Client: Which surface of the target does this nanobody cover?

Consultant: A largely hydrophobic patch of helices and strands, edged with basic residues, on hypoxanthine phosphoribosyltransferase from the Terrabacteria group. All structures and binding outcomes here are computed, not measured.

Client: The target sequence is: MPFAHPAEQRLAELFDSYGIRWEYEPTTFVLATDAEGRPTSAFTPDFYLPDFDLYVELTTLRQPLVTRKHRKLRALAALRPDVRVKMLYRRDVERLAAKYGLGSLVA

The starting nanobody is: QLQLVESGGGLVQAGGSMRLSCAASGSVADYPMGWHRQAPGKQRELVAAIFLTLELYDDSVKGRFTISRDNTKNTVYLQMNSLKVEDTAVYYCARRTLVKGRPHTYWGQGTQVTVSS

Modelled complex:
């Protein structure tokens, strides 16, 4: 299964190791539309965990990316308060995966 | 090697609360930690898990149970509120790790939780 970033693959492997079911990018949430109703802003969380009804998004720690993503998360929370999203930092996932030898370094 | 020791179980009336503790002989900070339970005649099932900043719960316990950890004490907790008779089980603490790419789970010996009606 092709992932957009190695950290996503490593997180999927961590979910597998703990027996947590996951779906990769199963839902795109439309956050804004133009006058013709066409989407102009959208958010697709990296994972959905069906057993927990929870979306998970991997992100970097850098402030500009956090600001833009925070804006989208606030918009989603206002439009869909029933949808839960948790953020994980890519650095933390990568550090944990390296400690356990996950990913391409371990066949 | 790694030891996980659960405590805090016992008898409680339905609607009551109980806090389980899992003392680890090593770090809990960088490892996926979880609580599982096994009722008589049933398979062991995941109840709650914590790793990184995620707290994950089985649907049957959402809103009633809270997993947490104190990394300075190498201890993981399960706060159980609004207990029901169907929560009766032996509760096991687990630490998941990979050894040279192979999954390995350390289990505690378990603590009995009995909820009376």
């Amino acid at each position: 299964m092709p992932f957009a970033h190695p950290a996503e693959q490593r997180l999927a492997e961590l979910f597998d190791s703990y027996g947590i079911r996951w779906e990769y990018e199963p839902t795109t949430f439309v956050l804004a539309t133009d006058a013709e109703g066409r989407p102009t802003s959208a958010f697709t969380p990296d994972f959905y965990l069906p057993d927990f009804d929870l979306y998970v998004e991997l992100t970097t720690l850098r402030q500009p990316l956090v600001t833009r993503k925070h804006r989208k998360l606030r918009a989603l929370a206002a439009l869909r308060p029933d949808v839960r999203v948790k953020m994980l930092y890519r650095r933390d996932v990568e550090r944990l995966a390296a400690k356990y030898g996950l990913g391409s370094l371990v066949a | 090697q790694l030891q996980l020791v659960e405590s805090g179980g016992g008898l409680v009336q339905a609607g009551g609360s109980m806090r389980l503790s899992c003392a680890a002989s090593g770090s809990v900070a960088d490892y996926p930690m979880g609580w599982h339970r096994q009722a008589p005649g049933k398979q062991r099932e995941l109840v709650a898990a914590i790793f990184l900043t995620l707290e994950l719960y089985d649907d049957s316990v959402k809103g009633r149970f809270t997993i947490s950890r104190d990394n300075t004490k190498n201890t993981v907790y399960l706060q159980m509120n609004s207990l029901k008779v169907e929560d009766t089980a032996v509760y096991y603490c687990a630490r998941r790790t990979l050894v040279k790419g192979r999954p390995h789970t350390y289990w505690g010996q378990g603590t009995q939780v009995t909820v009376s009606s």

Numbering runs sequentially along each chain, with no antibody scheme. The first trial is D30R+F51Y+T97Q. Binder D30 forms a salt bridge with target K99, F51 rests against target F15, and T97 grazes target Y100.

Consultant: It ranks far worse than the start, with no reliable pose. Arginine may repel target K99, though any of the edits could be responsible.

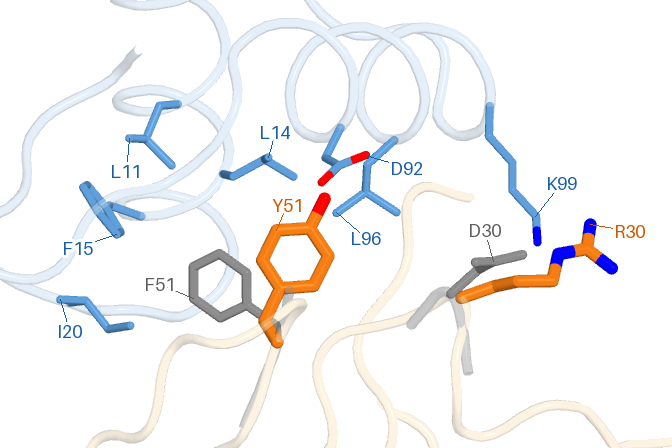
D30R+F51Y overlaid on the earlier pose near target K99 and F15, with old side chains gray, new ones orange and target residues blue. In every panel, a dashed line is a polar contact in that particular model; only those that persist from model to model count as bonds in the text.

Client: What about L54H+Y57N in CDR2? Binder L54 nestles among target F15, V56, K86 and L88, while Y57 skims target D51 and F52.

Consultant: Binding is much less likely, by the model, and the pose is uncertain. Polar histidine may suit that greasy pocket poorly.

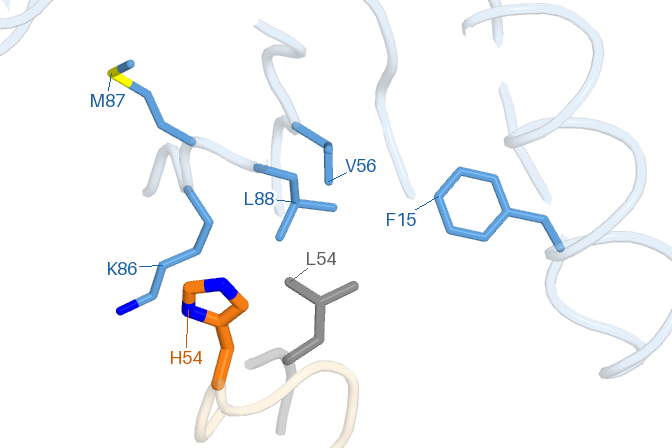
L54H among target F15, V56, K86 and L88.

Client: And R96S in CDR3? The arginine touches target S17 and Y18, hydrogen-bonding to the S17 backbone.

Consultant: It ranks better and becomes the current lead. Serine keeps only the Y18 contact, so the long, flexible arginine perhaps costs more than its hydrogen bond returns.

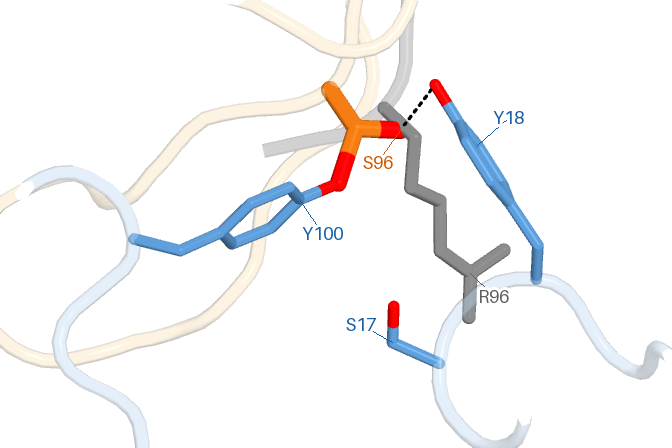
R96S beside target S17 and Y18.

Client: P32V+L54Y changes a CDR1 proline lying against target Y18, and the leucine in the target's F15 pocket.

Consultant: This ranks far below the current lead, and the model cannot place it confidently. Tyrosine may overfill the pocket, though valine's part is unknown.

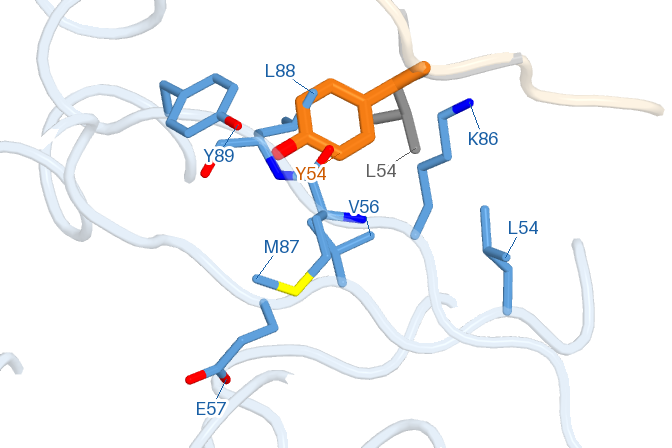
L54Y overlaid on the earlier pose near target V56, K86 and L88.

Client: How does P32M+K100R fare? The proline touches target Y18; binder K100, in CDR3, has no stable contact.

Consultant: The pair is predicted to strengthen binding greatly and is carried forward. Methionine still touches Y18, and the arginine finds no steady partner. Binder D30 gains target L96, binder T53 hydrogen-bonds to target M87's backbone, and binder S96 trades Y18 packing for a backbone hydrogen bond. Replacing rigid proline may let the loops settle, but neither edit is isolated.

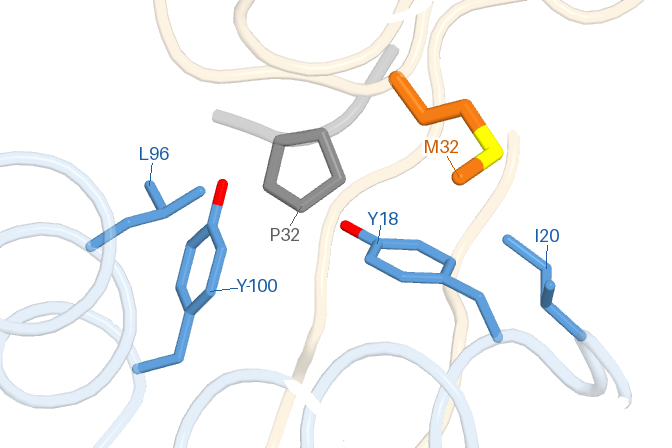
P32M near target Y18, I20, L96 and Y100.

Client: Take M32Q+L98Y+G101L. Binder M32 meets target Y18; in CDR3, L98 contacts target S17, Y18 and Y100, and G101 brushes target S17 and L102.

Consultant: It ranks much lower. Residue 32 adds a backbone hydrogen bond to Y18, tyrosine leaves Y18 and bonds to target E13's backbone, and leucine reaches target L105. The pose shifts, however, and lost contacts at binder D30 and T53 may outweigh those gains.

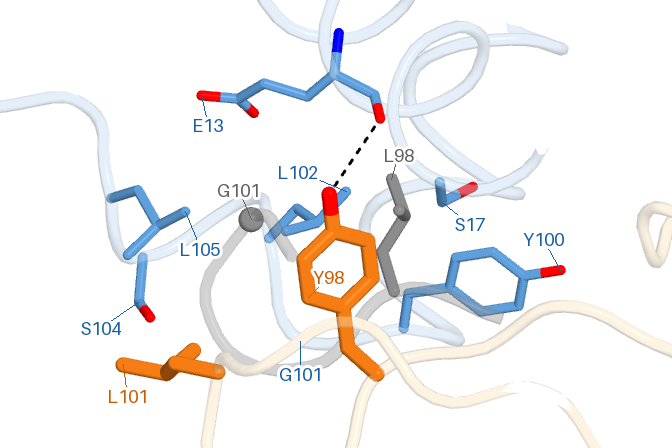
L98Y+G101L near target E13, Y100 and L105, with the old binder overlaid on the new pose.

Client: What of E55I? This CDR2 glutamate makes a backbone hydrogen bond to target R84.

Consultant: A much weaker binder is expected. Isoleucine holds no steady contact, and the pose moves, separating binder L46 from target F52. Negative charge may suit the area around target R84 and K86.

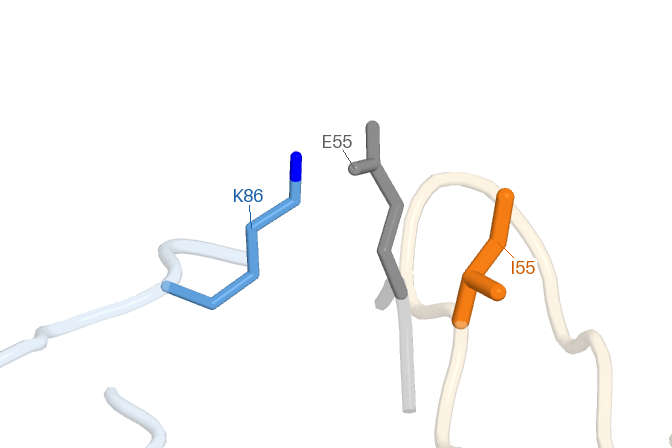
E55I beside target K86.

Client: L54R+S96F replaces the pocket leucine and the serine with a backbone hydrogen bond to target Y18.

Consultant: It ranks far worse and yields no dependable pose. Burying a charge is probably costly, and phenylalanine could add crowding.

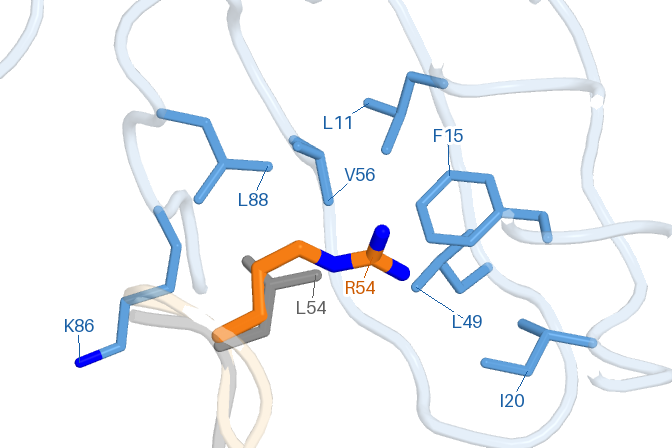
L54R overlaid on the earlier pose near target F15, V56 and K86.

Client: And Y31F+F51L+L98I? Binder Y31 grazes target Y100, F51 now contacts target L14, Y18 and L96, and L98 meets target S17, Y18 and Y100.

Consultant: This ranks higher, and all three edits join the current lead. Positions 31 and 98 keep their contacts, binder L51 retains just Y18, and binder L52 gains target V93. Less bulk at 51 may help CDR2 seat, but the credit can't be divided.

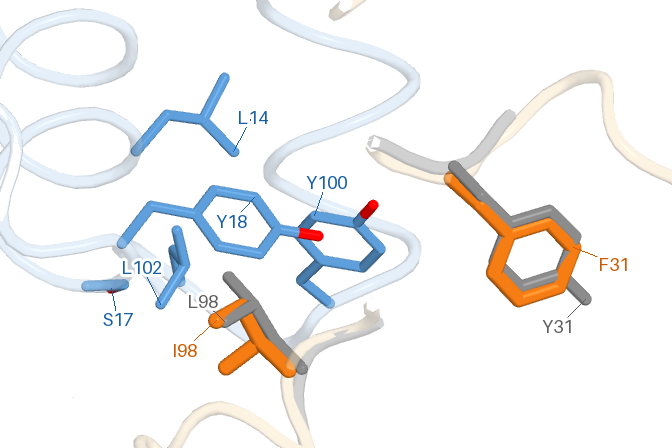
Y31F+L98I near target S17, Y18 and Y100.

Client: Next is M32P+L52I+T97A. Binder M32 touches target Y18, L52 lies against target L88, V93 and L96, and T97 skims target Y18 and Y100.

Consultant: These are predicted to weaken binding sharply. Each new residue adds contacts, proline reaching target L14, L96 and Y100. Yet in the shifted pose, binder D30 loses L96 and Y100, and binder I98 loses Y18, which may matter more.

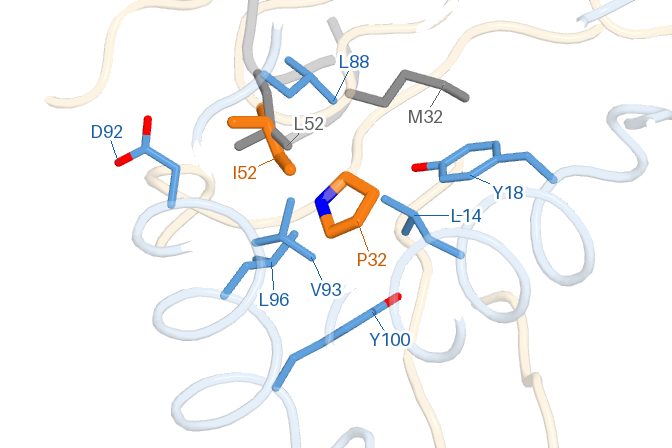
M32P+L52I near target Y18, L88, V93 and L96.

Client: What about D30Y+P103Y? Binder D30 now forms salt bridges with target R95 and K99, touches L96 and makes a backbone hydrogen bond to Y100. In CDR3, P103 brushes target S17 and Y18.

Consultant: The variant ranks far lower. Binder Y103 reaches target E13, L14 and S17, but Y30 hardly engages and the pose moves. Losing both salt bridges is a plausible cause.

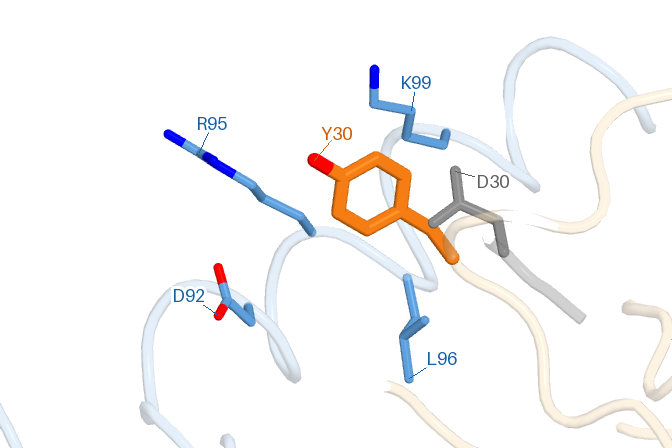
D30Y beside target R95, L96 and K99.

Client: T97S+P103R alters two light contacts: threonine's with target Y18 and Y100, and proline's with target S17 and Y18.

Consultant: The ranking is essentially unchanged, so the current lead stays. Serine settles against Y100, and arginine touches Y18 and hydrogen-bonds to its backbone. Those gains may only repay the cost of shedding water.

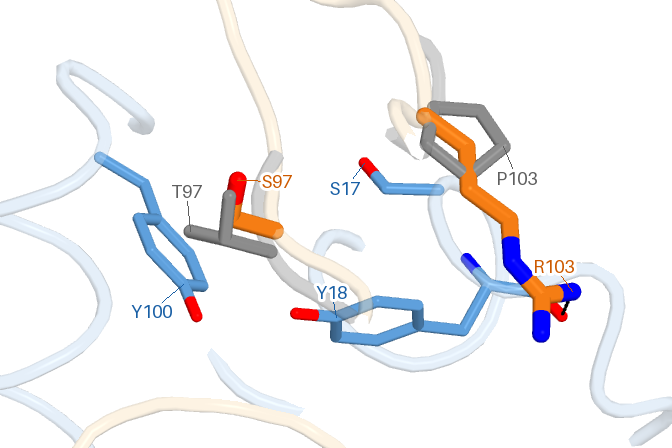
T97S+P103R near target S17, Y18 and Y100.

Client: And L54F alone, where leucine contacts target F15, V56, K86 and L88?

Consultant: By the model, it is far less likely to bind. Phenylalanine keeps the other partners but loses V56, suggesting the pocket needs leucine's shape as well as its hydrophobicity.

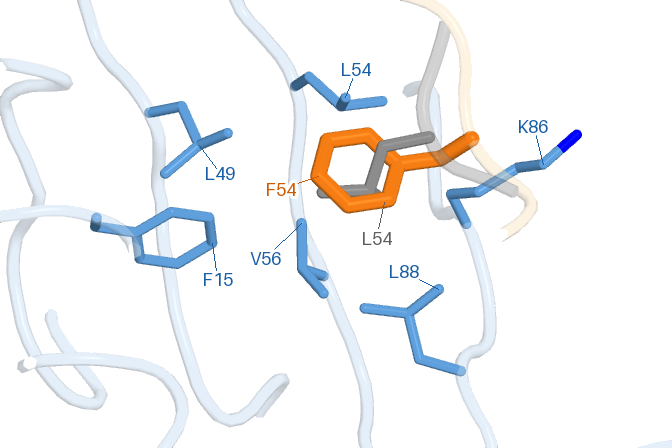
L54F among target F15, V56, K86 and L88.

Client: Consider M32L+T53S+T97S. Binder M32 meets target Y18, T53 now only skims target K86, M87 and L88, and T97 grazes target Y18 and Y100.

Consultant: It ranks about level and isn't kept. Leucine holds Y18, binder S53 hydrogen-bonds to the M87 backbone, and S97 touches Y100. These conservative swaps seem to preserve the fit.

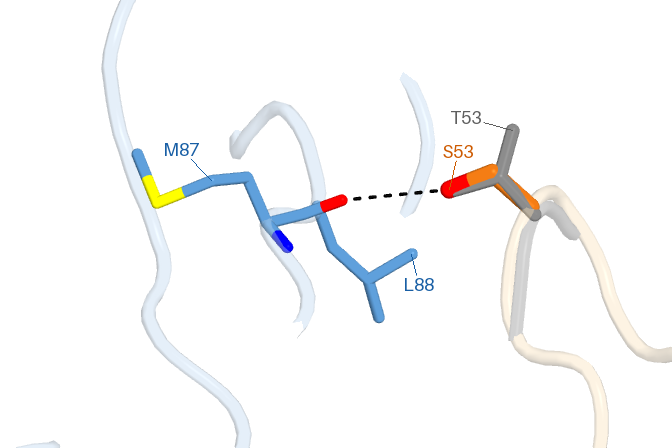
T53S beside target M87 and L88.

Client: What does L56G do? This CDR2 leucine leans on target F52.

Consultant: It ranks worse. Glycine scarcely reaches F52, and binder framework residues L46 and K62 lose their packing and hydrogen bond there, respectively. New contacts, including a K62 salt bridge to target D53, apparently don't compensate.

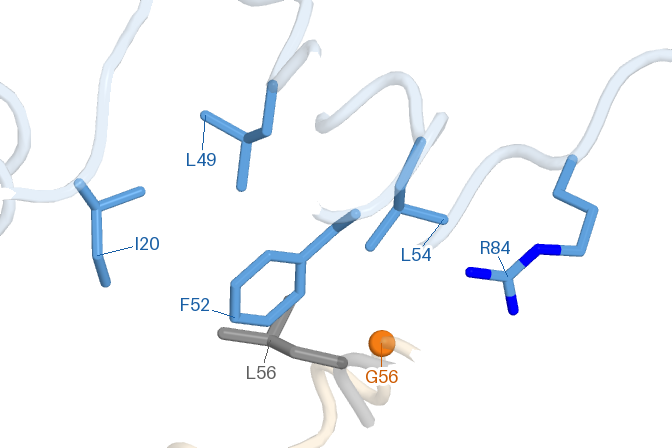
L56G near target I20, F52 and R84.

Client: And L51I, at the leucine touching target Y18?

Consultant: Predicted binding is about the same, and the current lead stands. Isoleucine adds target L14 and L96, so these extra contacts appear to matter little.

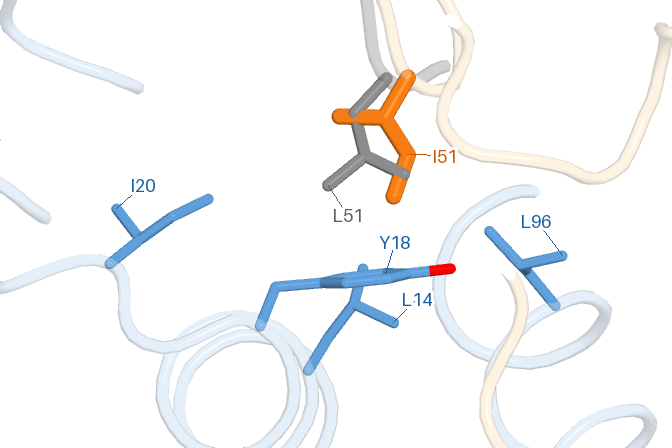
L51I near target L14, Y18 and L96.

Client: How about L56W, at the leucine against target F52?

Consultant: It is expected to be a far weaker binder. Tryptophan touches target I20 and F52, but binder L46 loses its F52 packing and K62 its hydrogen bond. The large ring may push these framework residues away.

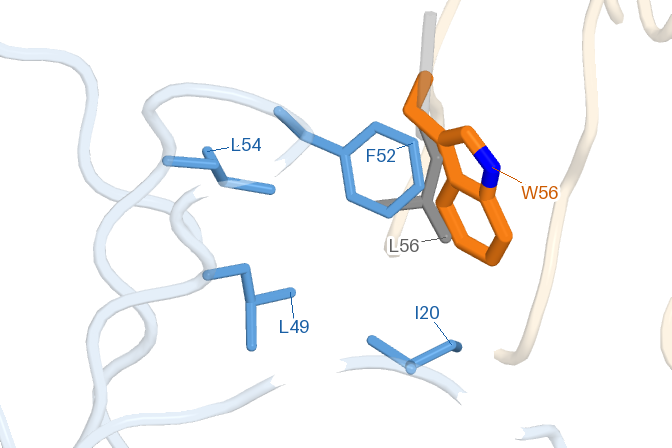
L56W beside target I20 and F52.

Client: M32T replaces the methionine resting on target Y18.

Consultant: That ranks much worse. Threonine still touches Y18 and even hydrogen-bonds to it, but binder D30 loses target L96. A longer nonpolar side chain probably positions CDR1 better.

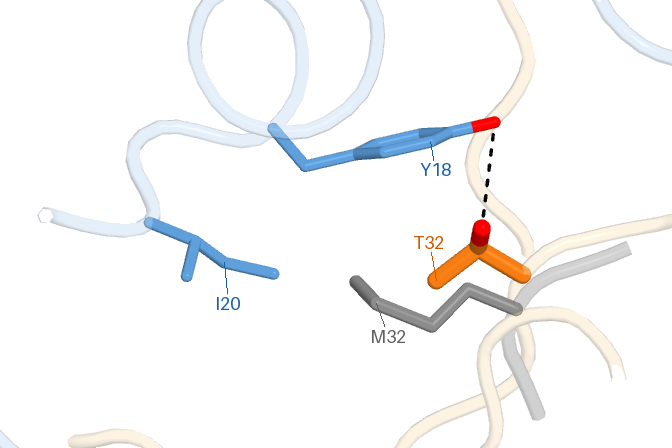
M32T beside target Y18 and I20.

Client: And D30W+T53Y+L54V? Binder D30 pairs with target R95 and K99, T53 brushes target K86, M87 and L88, and L54 fills the target's F15 pocket.

Consultant: Binding is predicted to weaken greatly. Tryptophan keeps the packing without the salt bridges, and valine loses target F15 and V56. Tyrosine's new hydrogen bonds, to target D92 and the Y89 backbone, seemingly can't offset that.

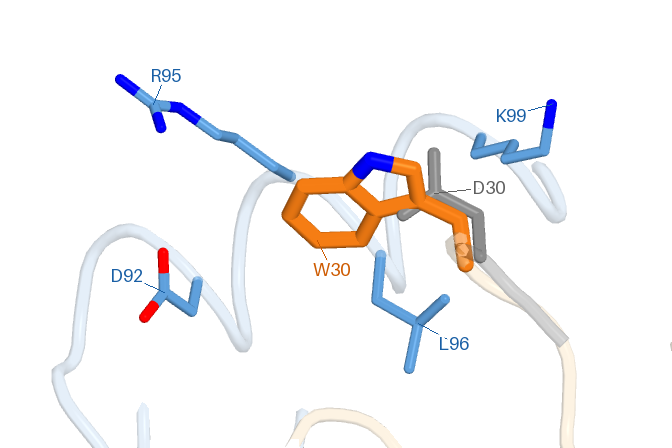
D30W beside target R95, L96 and K99.

Client: Which design ranks highest overall?

Consultant: The one carrying Y31F+P32M+F51L+R96S+L98I+K100R, which ranks far above the start and has a confidently predicted interface. Its sequence is: QLQLVESGGGLVQAGGSMRLSCAASGSVADFMMGWHRQAPGKQRELVAAILLTLELYDDSVKGRFTISRDNTKNTVYLQMNSLKVEDTAVYYCARSTIVRGRPHTYWGQGTQVTVSS

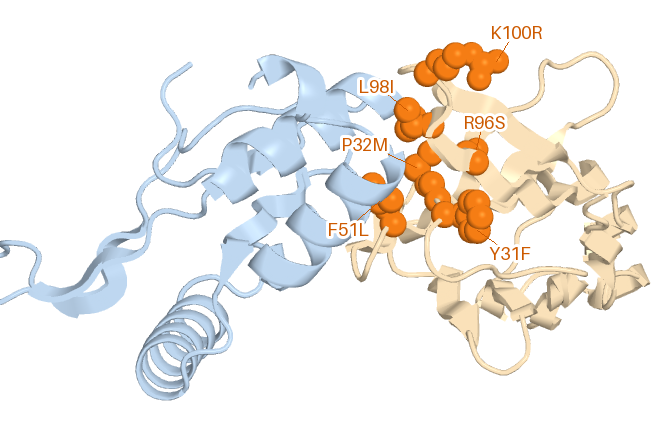
The final complex, with the target pale blue, the binder pale orange and side chains that differ from the start as orange spheres.

Client: So what does this target want from a binder?

Consultant: The predictions favor a CDR2 built on leucines: binder L54 in the pocket of target F15, V56, K86 and L88, binder L56 on target F52, and binder L52 against target L88, V93 and L96. Around target Y18, they favor methionine or perhaps leucine at binder position 32, leucine or isoleucine at 51, and serine over arginine at 96, with I98 alongside. They also favor keeping binder E55, and probably D30 facing target R95 and K99, though D30 is never edited alone.

They disfavor aromatic, polar or shorter residues at 54, glycine or tryptophan at 56, and threonine at 32. Added contacts tend not to help when they displace the existing ones.